The target was a bacterial DUF695 domain-containing protein.

Target sequence: MSYDLMVFIPEAAPQTPAAFQAWYHAQTEWTEGHTYDDPAITAPALRAWLVEMRQTFPDLNGDEATGDNDYETDYSIGCVVIYAAFSWSLATEALETVLRLAQKHQVGVFDPSFEANTILLPADGTMHPLPAVPPPQAQKKPWWKVW

Starting minibinder sequence: REVLVIDGIPYSYKIYANDNYIFVDIYYREVRNGGRRLRRLDVALPRADAESLSDEELLRRAVRIHFARR

Predicted starting complex, target first:
């Protein structure tokens, strides 16, 4: 699949892995009744995250998009989440940028890649897993290392 | 970039690769809630499964994978 990451408002998300998974699936059904391309509808922290994120990864659907830049990213902008689909060629830089800005703006990050399903919350100047229990399987090589 | 229509949807795409994968980088337009929006997905296909495929076959496989995971 594409290299996808979702940022979210921590207070809007469930605090257990199973409830988070159900919430994630509901959020990604895109049923809020708007176009998902307008930053004005999202929470202030996510909007601030997006403003800085766009400096490196411009919005594919934004006014400044050229359609000829691999950094142009498909953002789906919900009220309490932003779902970003990146090029595989940029996966490492995308992850690093998403995480740095998520910590800065105090938003969560979810990596929906298969068995990883990693939920990260901002705490103590970094991003921490939720909860501290790892997935049942041993950690595998992250799929973003495909590149 | 090239364009191919699949099931009435025009896809703009380009193909690139590394040692282990062939990537199909796809753009298409959808209508959602009265808005037209450009969607992008860059699908990674294992090289062993994909390297004998034509560009059209690569695109059809990538589109199928994308919509199967919805």
């Amino acid at each position: 699949m594409s290299y996808d990451l979702m940022v979210f408002i921590p207070e809007a998300a469930p605090q257990t892995p199973a409830a988070f998974q159900a919430w994630y699936h509901a959020q990604t059904e895109w049923t809020e009744g708007h176009t998902y391309d307008d930053p004005a509808i999202t929470a202030p922290a996510l909007r601030a995250w997006l403003v800085e994120m766009r400096q490196t990864f411009p919005d594919l659907n934004g006014d400044e998009a050229t359609g000829d830049n691999d950094y142009e990213t498909d953002y789906s902008i919900g009220c309490v989440v932003i779902y970003a689909a990146f090029s595989w060629s940029l996966a490492t830089e995308a992850l690093e940028t998403v995480l740095r800005l998520a910590q800065k703006h105090q938003v969560g990050v979810f990596d929906p890649s298969f068995e990883a399903n990693t939920i990260l919350l901002p705490a103590d100047g970094t991003m921490h897993p939720l909860p501290a229990v790892p997935p049942p399987q041993a950690q595998k090589k992250p799929w973003w290392k495909v590149w | 970039r090239e364009v191919l229509v699949i099931d009435g949807i025009p896809y703009s795409y380009k193909i690139y690769a590394n040692d282990n994968y062939i990537f199909v980088d796809i753009y298409y337009r959808e209508v959602r809630n009265g808005g037209r929006r450009l969607r992008r997905l860059d699908v990674a296909l294992p090289r062993a499964d994909a390297e004998s495929l034509s560009d059209e076959e690569l695109l059809r496989r990538a589109v199928r994978i994308h919509f199967a995971r919805r």

All structures and binding effects described here were predicted by computation, and none was measured.

## Mutant 1: L38A and D42E

Both edits fell in the binder's fourth strand. L38 lay against target L60, with its backbone hydrogen-bonded to target N61, while D42 touched and hydrogen-bonded to target S87 and W88. The pair was predicted to be harmless, and the starting design remained the baseline. Alanine kept both contacts, and glutamate stayed on S87 and W88 while adding a backbone bond to target S2. The replacements apparently did much the same work as the originals.

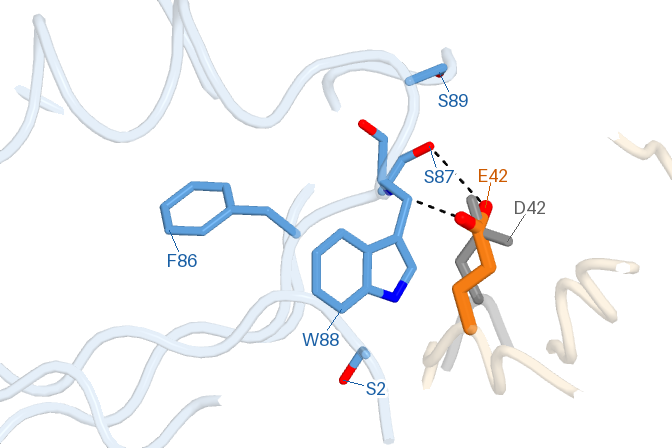
D42E, with the old side chain gray, the new one orange, and target S2, S87, W88 and neighbors blue. Throughout, dashed lines are the polar contacts of just the one model drawn; the discussion ignores those that don't recur across predictions.

## Mutant 2: D42S

D42S removed the binder's negative charge beside target S87 and W88. Predicted affinity was essentially unchanged, and the edit was not kept. Serine lost the hydrogen bond to S87 but retained those to W88, while binder D25 picked up a bond to S87. The charge at position 42 therefore seemed dispensable.

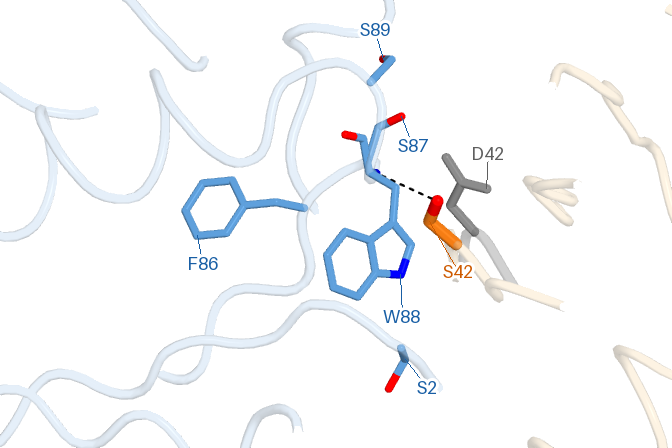
D42S beside target S87 and W88.

## Mutant 3: R37Y and D42R

R37Y replaced a fourth-strand arginine that formed a salt bridge with target D74 and hydrogen bonds to target S76, Y36 and Y75. D42R reversed the charge facing target S87 and W88. The combination was computed to be highly unfavorable and was dropped. No reliable bound structure emerged. Losing the arginine's polar network or crowding position 42 could each have been responsible.

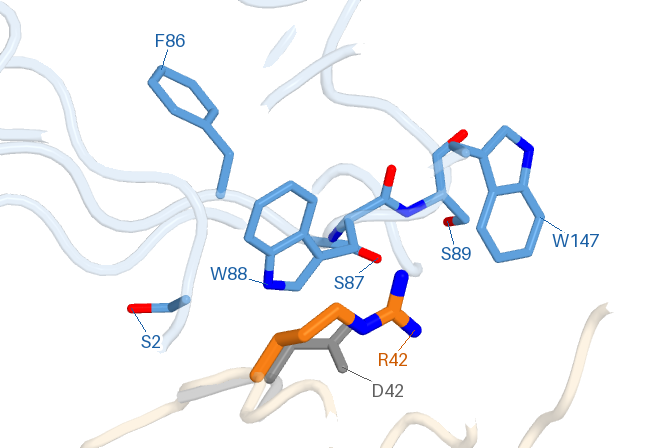
D42R superimposed on the baseline's pose, near target S87, W88 and W147.

## Mutant 4: D42E

D42E alone lengthened the acidic side chain at target S87 and W88 by one carbon. The calculation was indifferent to it, so aspartate stayed. Glutamate reproduced the existing contacts, and its neutrality implied that L38A had also cost little in mutant 1.

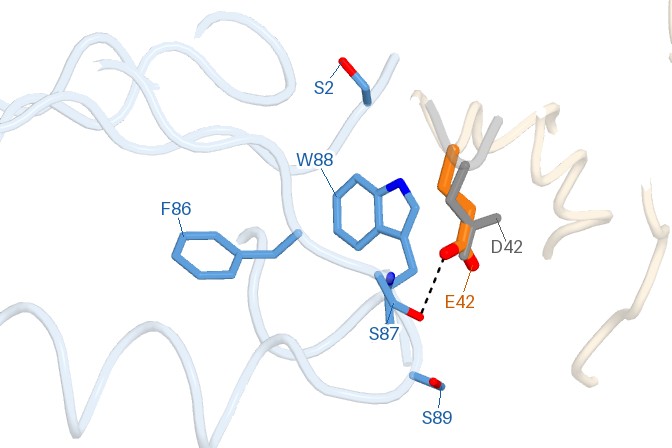
D42E next to target S87 and W88.

## Mutant 5: R40H and A44P

In the binder's fourth strand, R40 made a salt bridge with target D70 and hydrogen bonds to the backbone of target D70 and E72, while A44 touched target W88. With histidine and proline in their places, predicted affinity was higher, and this mutant became the baseline.

H40 gave up those bonds, kept its backbone bond to target D74 and settled against target S87. P44 reached target V146 as well as W88. The proline ring may have covered this nonpolar patch more fully, although the pair alone could not show which edit mattered.

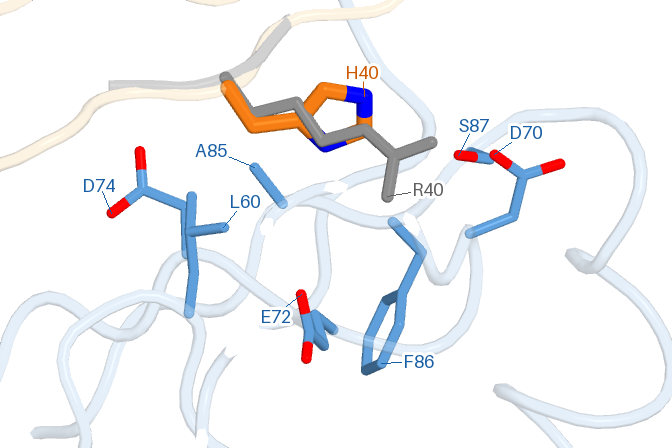
R40H among target D70, E72, D74 and S87.

## Mutant 6: D49E

D49E altered a binder loop residue that had no lasting contact with the target. It was predicted to be harmless and was not adopted. Glutamate likewise found no partner, which probably explained the lack of effect.

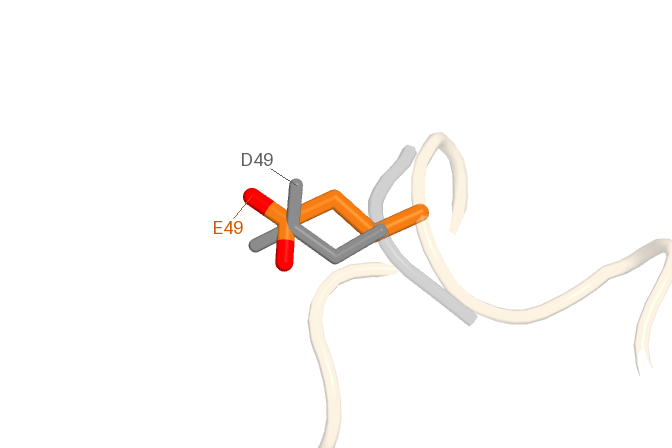
D49E, with no target residue near enough to be shown.

## Mutant 7: L38Y

L38Y put an aromatic ring where the binder's leucine had met target L60. The modelled interaction got weaker, and leucine was retained. Tyrosine still touched L60 and kept the backbone bond to target N61, so its own contacts did not explain the loss. Since alanine had been tolerated, excess bulk was a plausible cause.

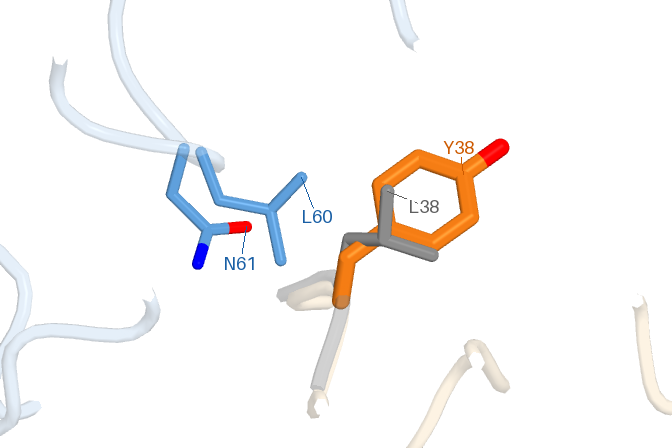
L38Y against target L60 and N61.

## Mutant 8: N20W and H40K

Binder N20 sat in a loop without a steady target partner, and H40 contacted target D74 and S87. Changing them to tryptophan and lysine left predicted affinity about level, and neither edit was kept. W20 only grazed target V146, probably burying little surface. K40 lay along D74 and S87 and hydrogen-bonded to the latter, seemingly an adequate substitute for histidine.

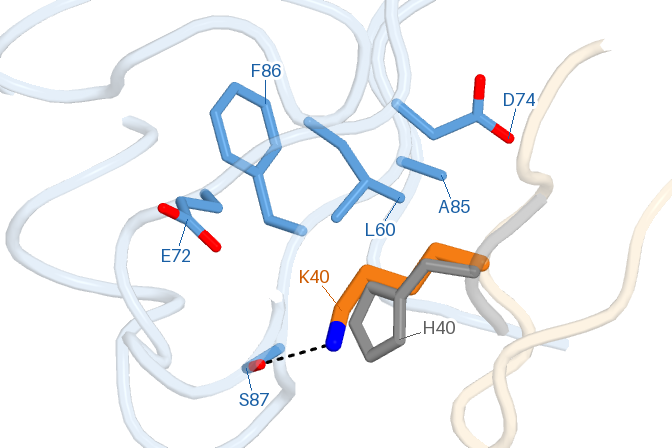
H40K near target D74, A85 and S87.

## Mutant 9: N18L and Y27F

N18, in the binder's second strand, rested on target W147, and Y27, in the third, rested on target L60. Making both less polar was strongly disfavored by the calculation, and the baseline stood. F27 still met L60, but L18 made no steady contact, and binder F23 also lost W147. This pointed to disruption around that tryptophan, though a role for the missing tyrosine hydroxyl could not be excluded.

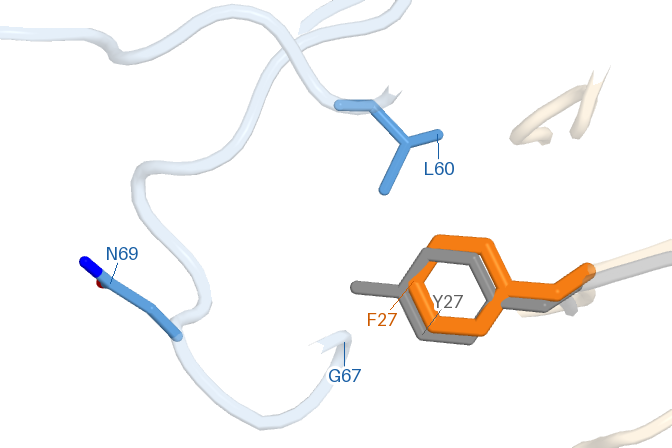
Y27F with target L60, G67 and N69.

## Mutant 10: R39E and R69S

R39E reversed a fourth-strand charge that had formed a salt bridge with target D74, and R69S shortened a residue of the binder's helix that touched target M1. Together they were computed to be favorable, and both entered the baseline.

E39 now placed a negative charge near D74, and S69 had no steady partner, so the local contacts offered no explanation. Elsewhere, binder Y27 gained target G67, and binder R32 gained target Y36 and S76. A small resettling of the interface may have outweighed the repulsion.

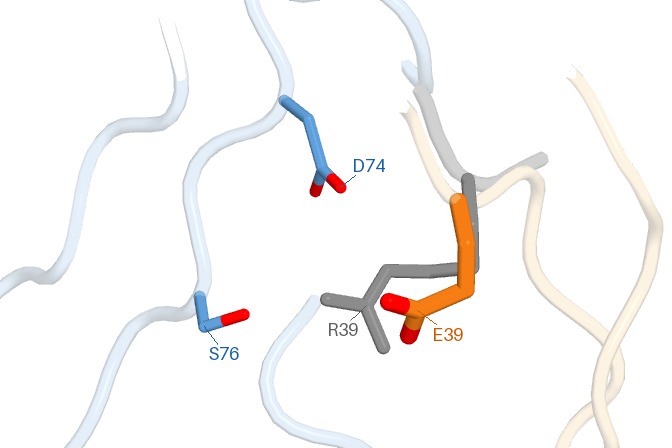
R39E facing target D74 and S76.

## Mutant 11: F23E and L38R

F23, in the binder's third strand, nestled among target W88, V146 and W147, while L38 touched target L60. With charged residues at both positions, predicted affinity was far lower, and the edits were discarded. The complex could not be modelled with confidence. Burying charge against nonpolar groups is costly and was a likely cause, at either site or both.

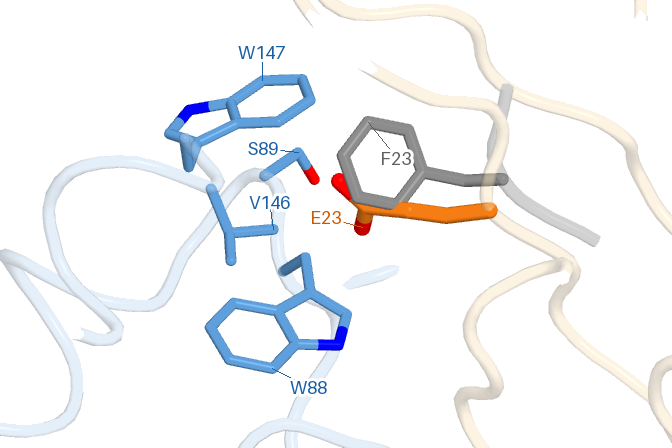
F23E overlaid on the baseline's pose, beside target W88, V146 and W147.

## Mutant 12: L38Q and P44H

These edits brought polar groups to binder L38, which lay on target L60, and P44, which lay on target W88 and V146. The pair was predicted to be very harmful and was not carried forward. Q38 preserved the leucine's contacts, whereas H44 left both of the proline's partners for target W143. Loss of that compact nonpolar fit was a reasonable explanation, but glutamine may have contributed.

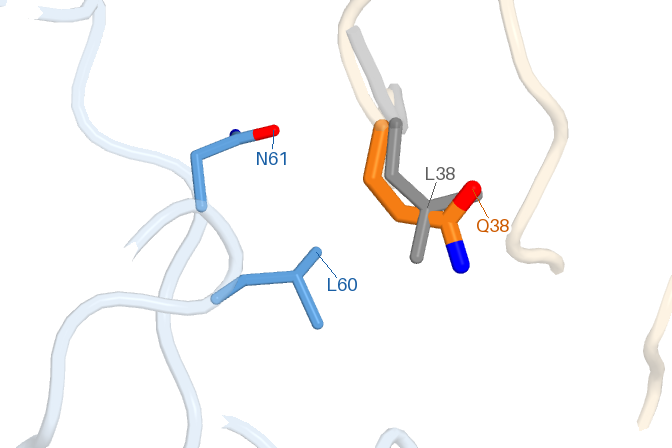
L38Q alongside target L60 and N61.

## Mutant 13: L41G

L41G removed a fourth-strand side chain that only brushed target S2. The modelled interaction got stronger, and the edit joined the baseline. Glycine itself made little contact, but the backbone bond of binder D42 moved from target S2 to M1, and binder H66 also bonded to the M1 backbone. Despite some hydrogen bonds lost elsewhere, the extra room or flexibility may have let the target's N-terminus fit better.

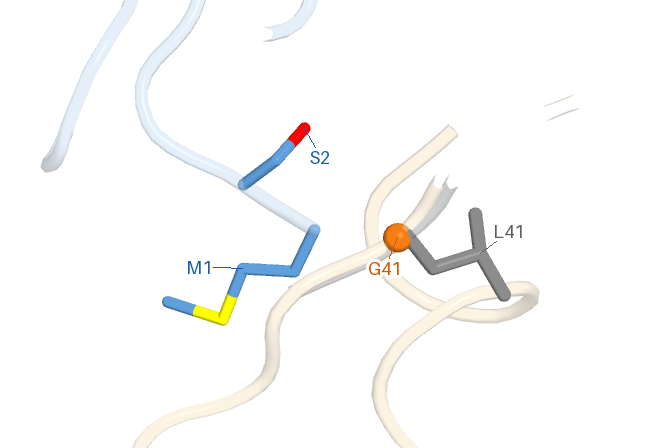
L41G near target M1 and S2.

## Mutant 14: H40R and D49E

Binder H40 now lay against target D74 and S87 and hydrogen-bonded to the backbone of target A85, while loop residue D49 still had no partner. The double edit was computed to be unfavorable and was rejected. R40 exchanged the A85 bond for bonds to the backbone of target D70 and E72, and the binder's hydrogen bonds to target M1 disappeared. E49 made no steady contact and had been neutral earlier, making arginine the likelier cause.

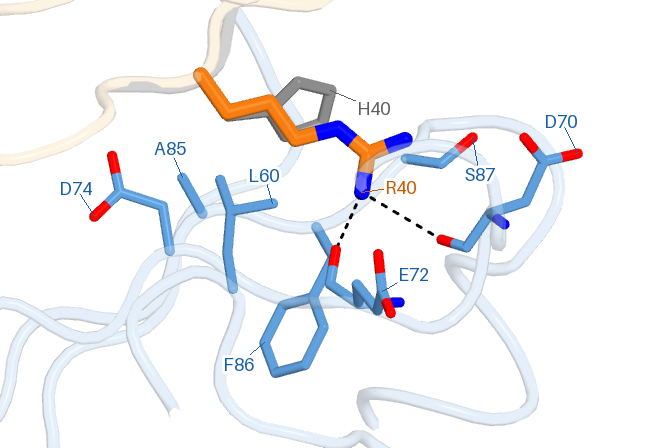
H40R amid target D70, E72, D74 and A85.

## Mutant 15: H40R

H40R alone replaced the histidine that contacted target D74, A85 and S87. Predicted affinity was again lower, so histidine stayed. The contacts changed as in mutant 14, showing that D49E was not needed for the loss. In both mutants binder D25 came close to target D70, and this repulsion, with the lost bonds to target A85 and M1, may have outweighed what arginine gained.

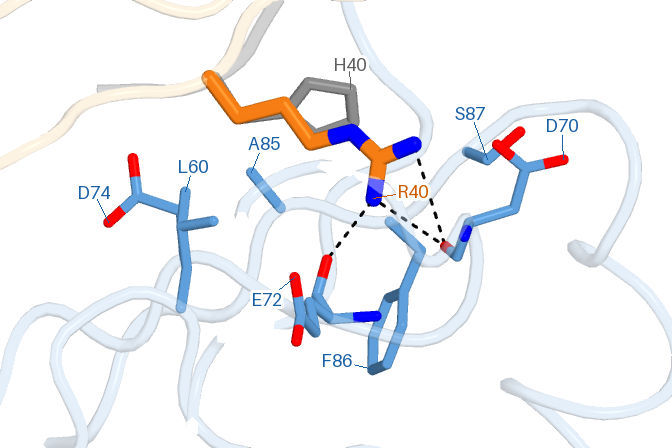
H40R with target D70, D74, A85 and S87.

## Mutant 16: N18D

N18D turned a binder amide into an acid of nearly the same shape. The asparagine had touched target W147 and hydrogen-bonded to the backbone of target V146. The edit was disfavored by the calculation and set aside. D18 held neither contact, and binder Y16, Y21 and F23 each lost a contact with W147 or V146. Like leucine in mutant 9, aspartate lacks the amide's hydrogen-bond donor, which probably helped to secure the target's C-terminus.

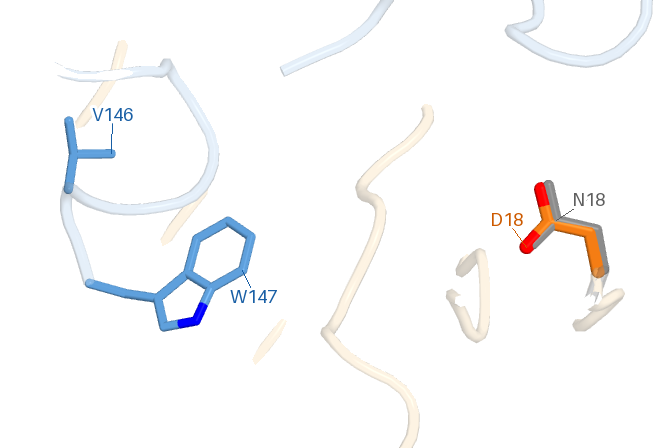
N18D beside target V146 and W147.

## Mutant 17: E39R and H40R

These edits restored two starting arginines, replacing binder E39, near target D74, and H40, on target D74, A85 and S87. The pair was computed to be neutral, and the baseline was unchanged. R39 regained its salt bridge to D74, and R40 formed one with target D70. Because H40R alone had been unfavorable, E39R appeared to compensate, perhaps through these ion pairs. That cautioned against crediting glutamate for the gain in mutant 10.

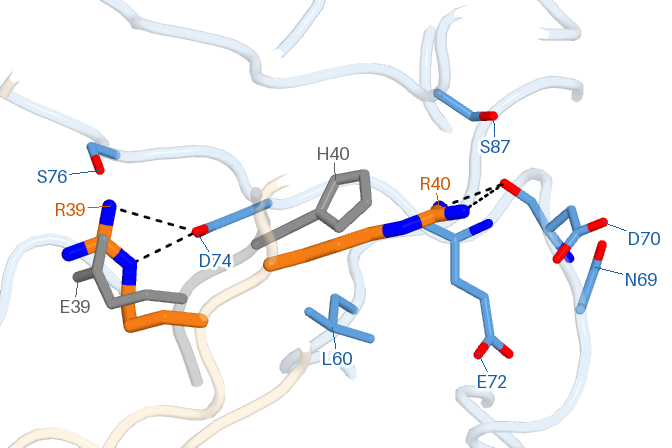
E39R and H40R near target D70, E72, D74 and S76.

## The final design

The best design was mutant 13, which carried R39E, R40H, L41G, A44P and R69S. Its predicted affinity was far higher than that of the start, and its interface was modelled with confidence.

Final sequence: REVLVIDGIPYSYKIYANDNYIFVDIYYREVRNGGRRLEHGDVPLPRADAESLSDEELLRRAVRIHFASR

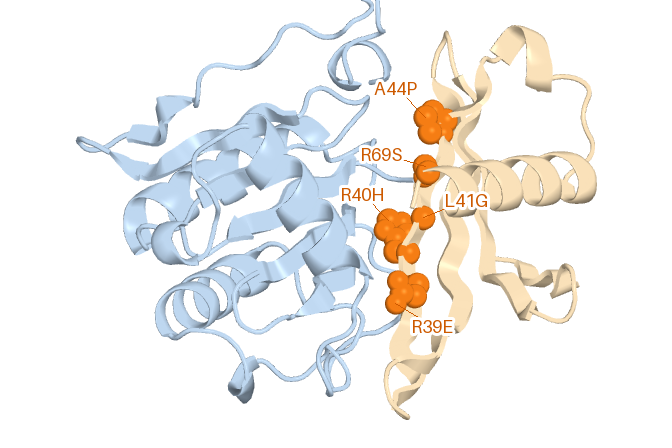
The whole final complex, with the target pale blue, the binder pale orange and the side chains that differ from the start as orange spheres.

The predictions favored a binder whose fourth strand made backbone hydrogen bonds from positions 38, 40 and 42 to target N61, D74 and W88. Binder F23 and P44 supplied nonpolar cover for the patch formed by target W88, V146 and W147, with Y16 and the amide of N18 alongside. Binder L38 and Y27 covered target L60, while K14 and R37 paired with target D70 and D74, although the value of these ion pairs was never isolated.

The calculations preferred histidine to arginine at binder position 40, where lysine also seemed acceptable, and glycine to leucine at 41. Position 42 accepted aspartate, glutamate or serine, and position 38 leucine or alanine. They argued against tyrosine at 38 and against losing the amide at 18. On the less direct evidence of paired edits, they also disfavored charged or polar replacements at 23, 38 and 44, and tyrosine at 37 combined with arginine at 42.